How does a small protein hold on to a surface that is both greasy and charged? This site on the E3 ubiquitin-protein ligase TRIM7-like, from Sauria, sets arginines beside nonpolar side chains on a sheet, with a helix and a loop nearby. A model's predictions supply every structure and binding change below, and nothing is measured at the bench.

The target sequence: MNCGFGLRQATVSQLQSSHLKNGHKNVTLDPDTANPYLILSEDRKSVRDGEVRRRLPNNPERFDTHGDVLGCEGFTSGRHFWEVIVGREEGWGVGVARKSVKRKGDLGFDTTEGIWGLGKWDGGYKLCSPYEDPVPSEEPERIRVTLNCEGRRVSFYDADTAALLHADTAAPFSGETLQPYFYVSEKANLRLS

The starting design, a 63-residue minibinder: MPREKIRVYERDKELLFELFMDALDLLERRGYAIEDMEARPARPDDPEGEGYVFIIEISRRER

Computed backbone of the complex, before any changes:
Amino acid sequence: MNCGFGLRQATVSQLQSSHLKNGHKNVTLDPDTANPYLILSEDRKSVRDGEVRRRLPNNPERFDTHGDVLGCEGFTSGRHFWEVIVGREEGWGVGVARKSVKRKGDLGFDTTEGIWGLGKWDGGYKLCSPYEDPVPSEEPERIRVTLNCEGRRVSFYDADTAALLHADTAAPFSGETLQPYFYVSEKANLRLS
Amino acid sequence: MPREKIRVYERDKELLFELFMDALDLLERRGYAIEDMEARPARPDDPEGEGYVFIIEISRRER
Repeated sequence: MNCGFGLRQATVSQLQSSHLKNGHKNVTLDPDTANPYLILSEDRKSVRDGEVRRRLPNNPERFDTHGDVLGCEGFTSGRHFWEVIVGREEGWGVGVARKSVKRKGDLGFDTTEGIWGLGKWDGGYKLCSPYEDPVPSEEPERIRVTLNCEGRRVSFYDADTAALLHADTAAPFSGETLQPYFYVSEKANLRLS
Repeated sequence: MPREKIRVYERDKELLFELFMDALDLLERRGYAIEDMEARPARPDDPEGEGYVFIIEISRRER
């Protein structure tokens, strides 16, 4: 109990002194990475799956198989968060990906591919393999994604209730550039808020 | 390895988010293993009423 007690007192003091260093990120979607079926809004804040493949360049950074897109900014250090309105529809994923994530061919929802994400399809919520899928007590409509580069942690919350949906405590992405990651299929529509 | 729980309540949701991330970072830097964690709205039977809480269960990283 003694070491636990002293730690709790020090932890509260340090939390109060450091809380100003976390940053809400104004994430925008990178149209150069967007799968050709995706429709991005003019402000690059929303994305949905389209019915028609657009005639876009097959540049190296563009996903060519599934409805993936990245955020513009990459992170190598610090603590960042952004929020995504996911609504109640299925067919979406949000999270982070390594900048080196594969762009051409099939991309699994899997941490070995360099993706750490939460999504919804097939009647349920999904986490990237190998994590167990969550069963939230309330259906989240807005997801907070948090990235702690030094702490090697990606976390997902219901942004309205603060309920923790998932937190990774040892993600192997230290030292790599990470970008916001988004997936849409079917009729889902994601909006950065 | 004895386990301990740290419970923190905050009325402000945004402050809770930041304090929770800070707590996890600090505990890991101090050599604790994070055994379990929870964040949620306060329940009616919590002593503080409206607001938010996080709970972290830790143990010492030793042999």

Each mutant is made from the best design so far, called the parent.

## Trading aromatics

In the binder, Lys5 grazes target Arg8, Phe17 rests on target Arg144, Tyr157 and Ala162, and Tyr32 meets target Leu7. True or false: K5R/F17M/Y32F strengthens binding.

False; predicted binding gets weaker. Met17 and Phe32 keep the same partners, and Arg5 adds a backbone hydrogen bond to target Arg8, so the contacts leave the drop unexplained.

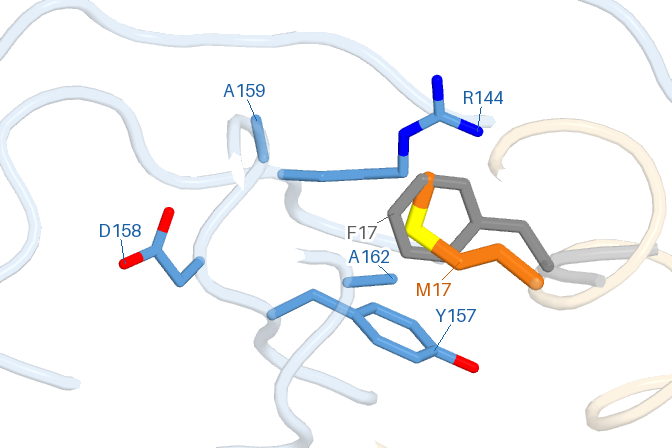
F17M beside target Arg144, Tyr157 and Ala162, with the old side chain gray, the new one orange and target residues blue. Only one of the repeated predictions is pictured each time, with dashes for its possible hydrogen bonds; the discussion ignores those that don't recur across predictions.

## A valine and two histidines

Along the binder's helix from Phe17, Leu26 touches target Thr11 and Gln14, and Arg30 hydrogen-bonds to that glutamine. Claim: F17V/L26H/R30H beats the parent. Agree or disagree?

Disagree; it is predicted to bind far worse, and the model cannot place it reliably. Valine may underfill the phenylalanine's space, though the histidines could also be responsible.

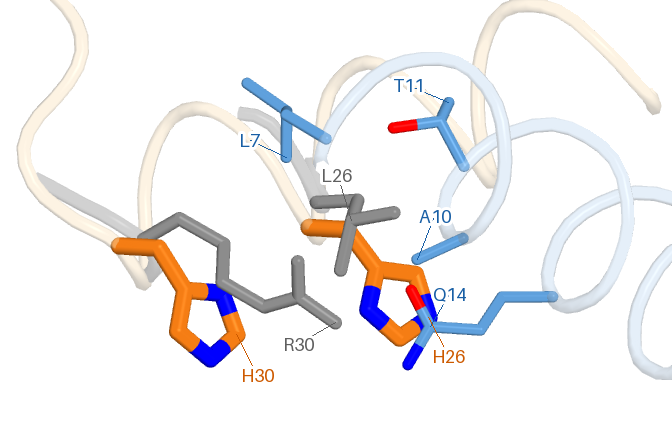
L26H and R30H laid onto the parent's pose, near target Thr11 and Gln14.

## The middle of the helix

Binder Glu18 skims the target's loop, and Met21 lies against target Arg79, Thr146 and Asn148. Binder Asp22 touches target Leu15, hydrogen-bonds to Ser18 and salt-bridges Arg79. Does E18D/M21F/D22N raise binding?

It doesn't; computed binding is flat. The binder's new Asp18 and Asn22 hydrogen-bond to the loop and Phe21 spreads across the sheet, but its Asp25 loses a salt bridge to target Arg79. Gains and losses may cancel.

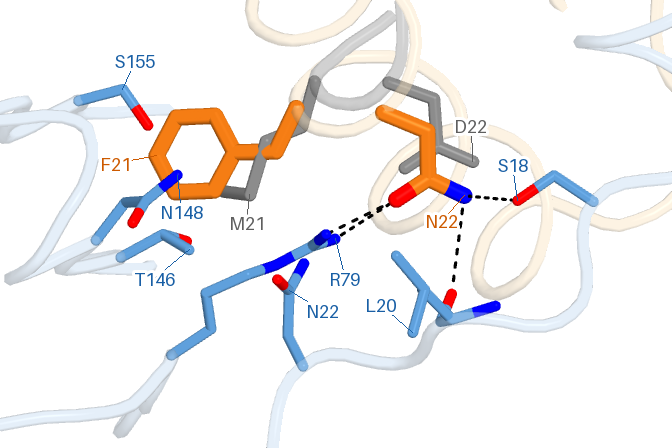
M21F and D22N among target Ser18, Arg79 and Asn148.

## Polar swaps and an alanine

The parent still has Glu18 skimming the loop, Asp22 paired with target Arg79, and Arg30 bonded to target Gln14. True or false: E18D/D22N/R30A strengthens binding.

True, predicted binding improves, and this mutant becomes the parent. Binder Asp18 leans on target Lys21, hydrogen-bonds to the backbone and side chain of target Asn22, and uses its own backbone to bond target Arg79. Binder Asn22 hydrogen-bonds to target Ser18, Arg79 and the Leu20 backbone, while Ala30 makes no lasting contact.

This polar network plausibly helps. The same two swaps give no net gain alongside M21F, however, so either Phe21 offsets them or R30A contributes.

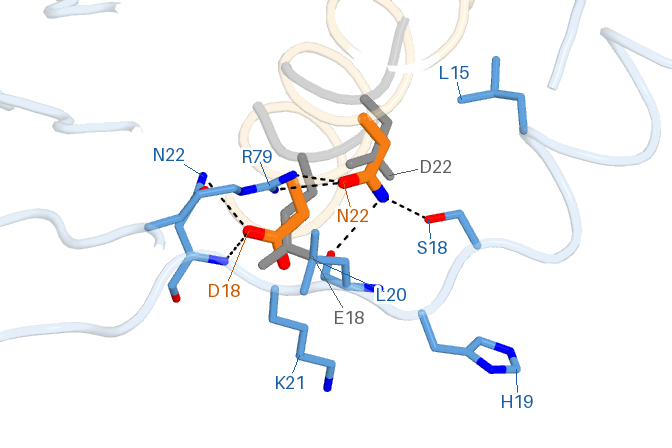
D22N and E18D beside target Ser18, Leu20, Lys21, Asn22 and Arg79.

## One carbon longer

Binder Asp18 and Asn22 now engage the loop, while Phe54 brushes target Leu15. Claim: D18E/N22Q/F54Y is a better binder than the parent. Agree or disagree?

Disagree; modelled binding is far worse, and the pose shifts. Glu18 salt-bridges target Arg79 and Gln22 rests against it, but their loop hydrogen bonds vanish, and Tyr54 has no stable partner. The longer side chains probably fit the loop poorly.

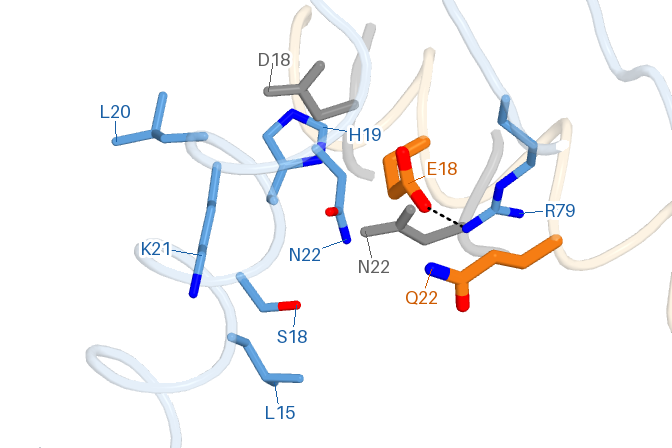
D18E and N22Q near target Ser18, Asn22 and Arg79.

## Moving leucines around

Binder Val8 just reaches target Leu15, Leu24 lies along target Arg153, and Leu26 touches target Gln14. Does V8L/L24N/L26I raise binding?

It doesn't; predicted binding falls sharply. Leu8 and Ile26 both meet target Leu15, and Asn24 hydrogen-bonds to target Arg153. Yet binder Ala23 loses Leu15, and Asp18 loses a bond to the loop backbone. Crowding around Leu15 may unsettle the helix.

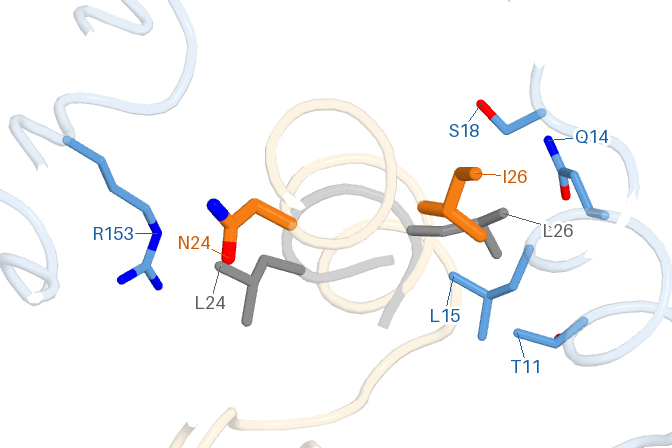
L26I and L24N with target Gln14, Leu15 and Arg153.

## Along the second strand

Binder Met37 touches target Leu164, Ala39 pairs with that residue backbone to backbone, and Ala30 is free of the target. True or false: A30F/M37L/A39I strengthens binding.

False; computed binding gets much weaker. Ile39 keeps the backbone bond and adds contact with target Tyr157, Ala162 and Leu164, but Leu37 only grazes the surface and Phe30 finds no partner. Binder Phe20 also loses Leu164, suggesting that the isoleucine displaces existing packing.

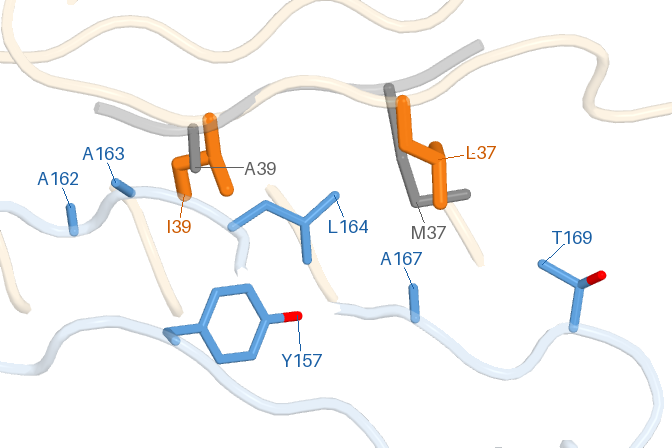
A39I and M37L near target Tyr157, Ala162 and Leu164.

## Across the binder's sheet

Binder Tyr52 covers target Thr161 and Ala162, Glu38 brushes target Leu164, and Arg60 has no regular contact. Claim: E38R/Y52L/R60M outdoes the parent. Agree or disagree?

Disagree; it is expected to bind far worse, with no trustworthy pose. Losing the tyrosine ring is one plausible cause, though the charge changes cannot be excluded.

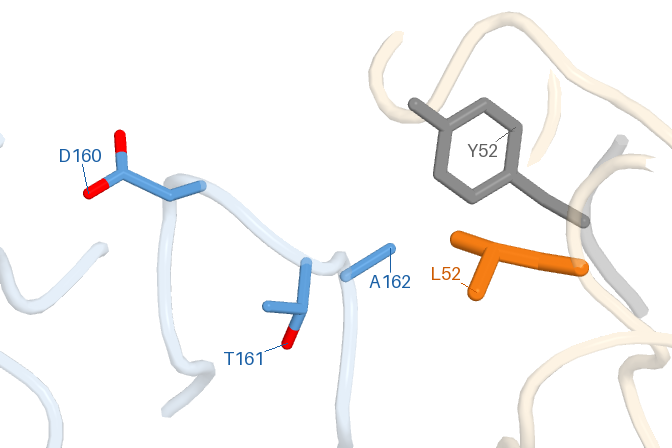
Y52L overlaid on the parent's pose, beside target Thr161 and Ala162.

## Two acids and a serine

Binder Lys13 hydrogen-bonds to the backbone of target Ala159 and Asp160, close to the like charge of Arg142. Binder Phe17 sits on the target's Tyr157 patch, and Leu24 on its Arg153. Does K13E/F17S/L24D raise binding?

It doesn't; predicted binding drops steeply, and the placement becomes uncertain. Acids might seem to suit nearby arginines, but glutamate cannot donate lysine's hydrogen bonds, and the other edits remove nonpolar surface. Either loss could matter.

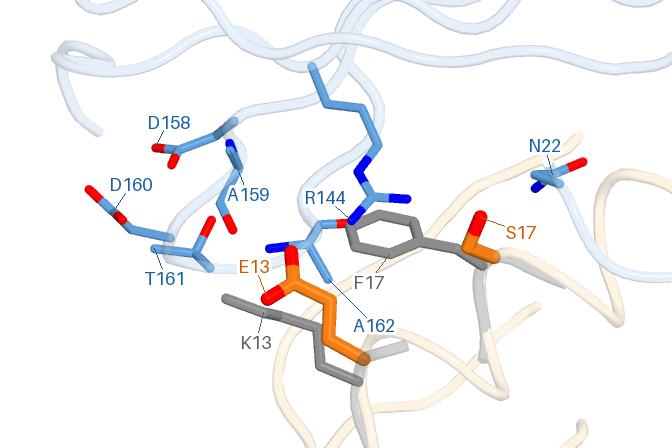
F17S and K13E laid onto the parent's pose, near target Arg144, Ala159 and Asp160.

## Successive helical turns

Binder Phe17 contacts the Tyr157 patch, and Met21 touches target Arg79, Asn148 and Arg153. Binder Asp25 salt-bridges both arginines and hydrogen-bonds to that asparagine. True or false: F17Y/M21L/D25T strengthens binding.

False; modelled binding is much weaker, and no dependable pose emerges. Threonine cannot replace the salt bridges, which makes D25T a suspect, though it is not tested alone.

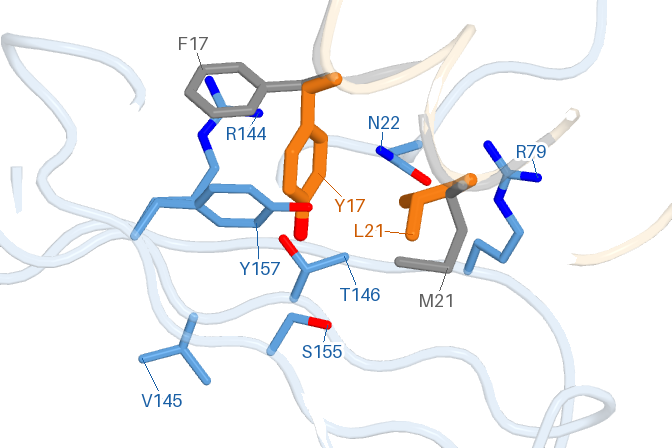
F17Y and M21L overlaid on the parent's pose, with target Arg79, Arg144 and Tyr157.

## Two methionines and a ring

Binder Met1 has no lasting target contact, Phe17 occupies its patch, and Met21 lies against target Arg79, Asn148 and Arg153. Claim: M1P/F17L/M21E beats the parent. Agree or disagree?

Agree, it is predicted to bind better, and all three edits carry forward. Glu21 still lies against target Arg79, and now salt-bridges Arg153 and hydrogen-bonds to Asn148. Leu17 keeps the ring's partners and adds a backbone hydrogen bond to target Asn22, while Pro1 stays free. An acid between two arginines is an appealing explanation, but the leucine may share the credit.

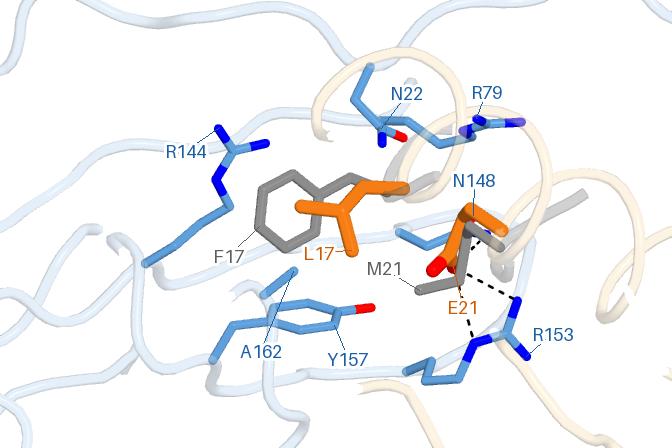
M21E and F17L among target Arg79, Asn148, Arg153 and Tyr157.

## Nonpolar swaps at the rim

Binder Ile6 lightly touches target Thr11, while Leu16 and Ile58 have no consistent partners. Does I6V/L16F/I58V raise binding?

It doesn't; computed binding is about level. Val6 meets target Cys3, Phe16 reaches target Ala162, and Val58 grazes target Leu7. The binder's first strand also pairs with the target's N-terminus, but lost packing, including that of Leu19 and Ala23 on target Leu15, may offset this.

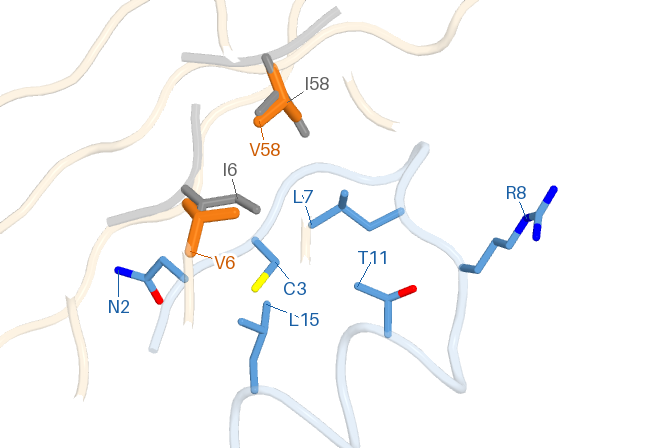
I6V and I58V near target Cys3, Leu7 and Thr11.

## A tyrosine and two valines

Binder Lys13 bonds to the backbone of target Ala159, Leu17 touches target Arg144, Tyr157 and Ala162, and Ala23 meets target Leu15. True or false: K13Y/L17V/A23V strengthens binding.

False; predicted binding weakens greatly, and the pose moves. Tyr13 hydrogen-bonds to target Arg144 and Val23 retains Leu15, but Val17 reaches only Tyr157. Valine may be too short at position 17, and its branching generally suits helices poorly.

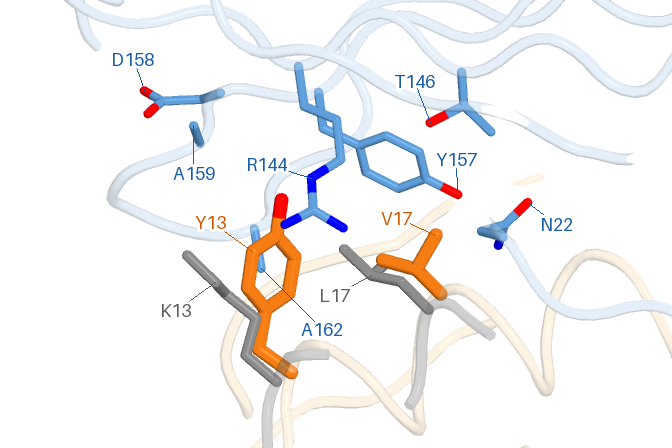
K13Y and L17V beside target Arg144, Tyr157 and Ala162.

## Two glutamates and a tyrosine

Binder Glu21 and Glu28 both salt-bridge target Arg153, while Tyr52 covers target Thr161 and Ala162. Claim: E21A/E28W/Y52S improves on the parent. Agree or disagree?

Disagree; it is modelled to bind far worse, in a different pose. Ala21 ends up against target His19, and neither Trp28 nor Ser52 holds a contact. The mutant has probably lost anchors on two parts of the site at once.

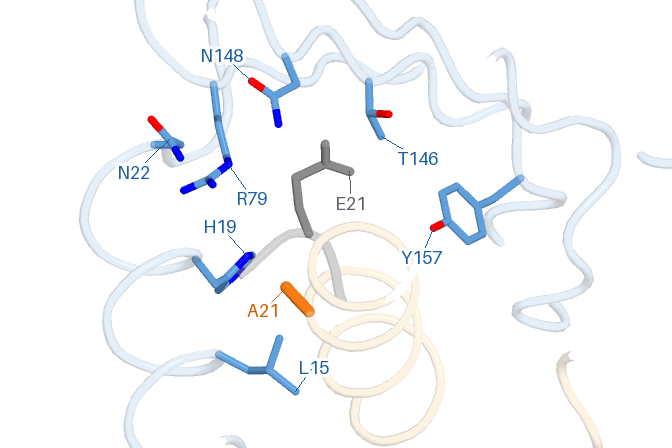
E21A with target His19, Arg79 and Asn148.

## Around the periphery

Binder Ile6 brushes target Thr11, and Asp36 and Glu50 make no lasting contact. Does I6V/D36S/E50T raise binding?

It doesn't; predicted binding is essentially unchanged. Val6 skims target Cys3 and Leu7, and binder Arg7 gains a backbone bond to target Asn2. Ser36 and Thr50 remain unengaged, so these edits seem too peripheral to matter much.

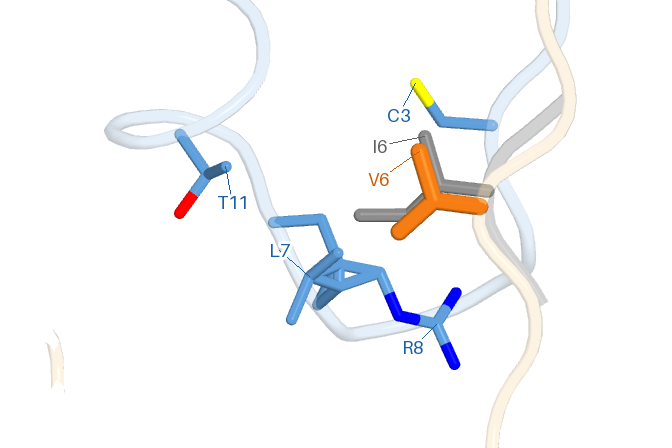
I6V near target Cys3, Leu7 and Thr11.

## What this target wants

The best design carries M1P/F17L/E18D/M21E/D22N/R30A. It is predicted to bind far better than the start, with a confidently modelled interface.

Its sequence: PPREKIRVYERDKELLLDLFENALDLLERAGYAIEDMEARPARPDDPEGEGYVFIIEISRRER

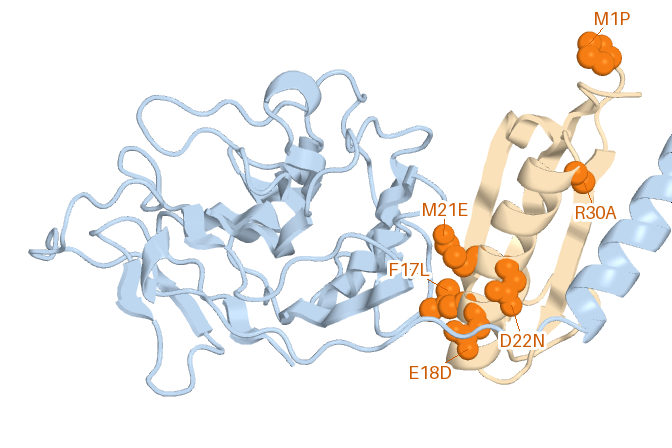
The final complex, with the target pale blue, the binder pale orange and side chains that differ from the start as orange spheres.

The predictions favor a binder helix that presents acids at 21, 25 and 28 to the target's Arg79 and Arg153 region. They also favor short polar side chains, aspartate at 18 and asparagine at 22, facing the target loop from Ser18 to Asn22.

For nonpolar contact, the favored binder sets Leu17 and Phe20 against target Tyr157, a small Ala23 against target Leu15, and Tyr52 over target Thr161 and Ala162. Its Met37 and the backbone of its Ala39 hold target Leu164, while Lys13 donates a hydrogen bond to the target's backbone.

The predictions argue against lengthening 18 and 22, putting valine or serine at 17, removing the helix acids or Tyr52, and adding bulk near target Leu15 or at binder position 39. Because every mutant combines edits, each of these preferences is an inference. Extra contacts alone are a poor guide here, since several mutants gain them while losing others and show no predicted benefit.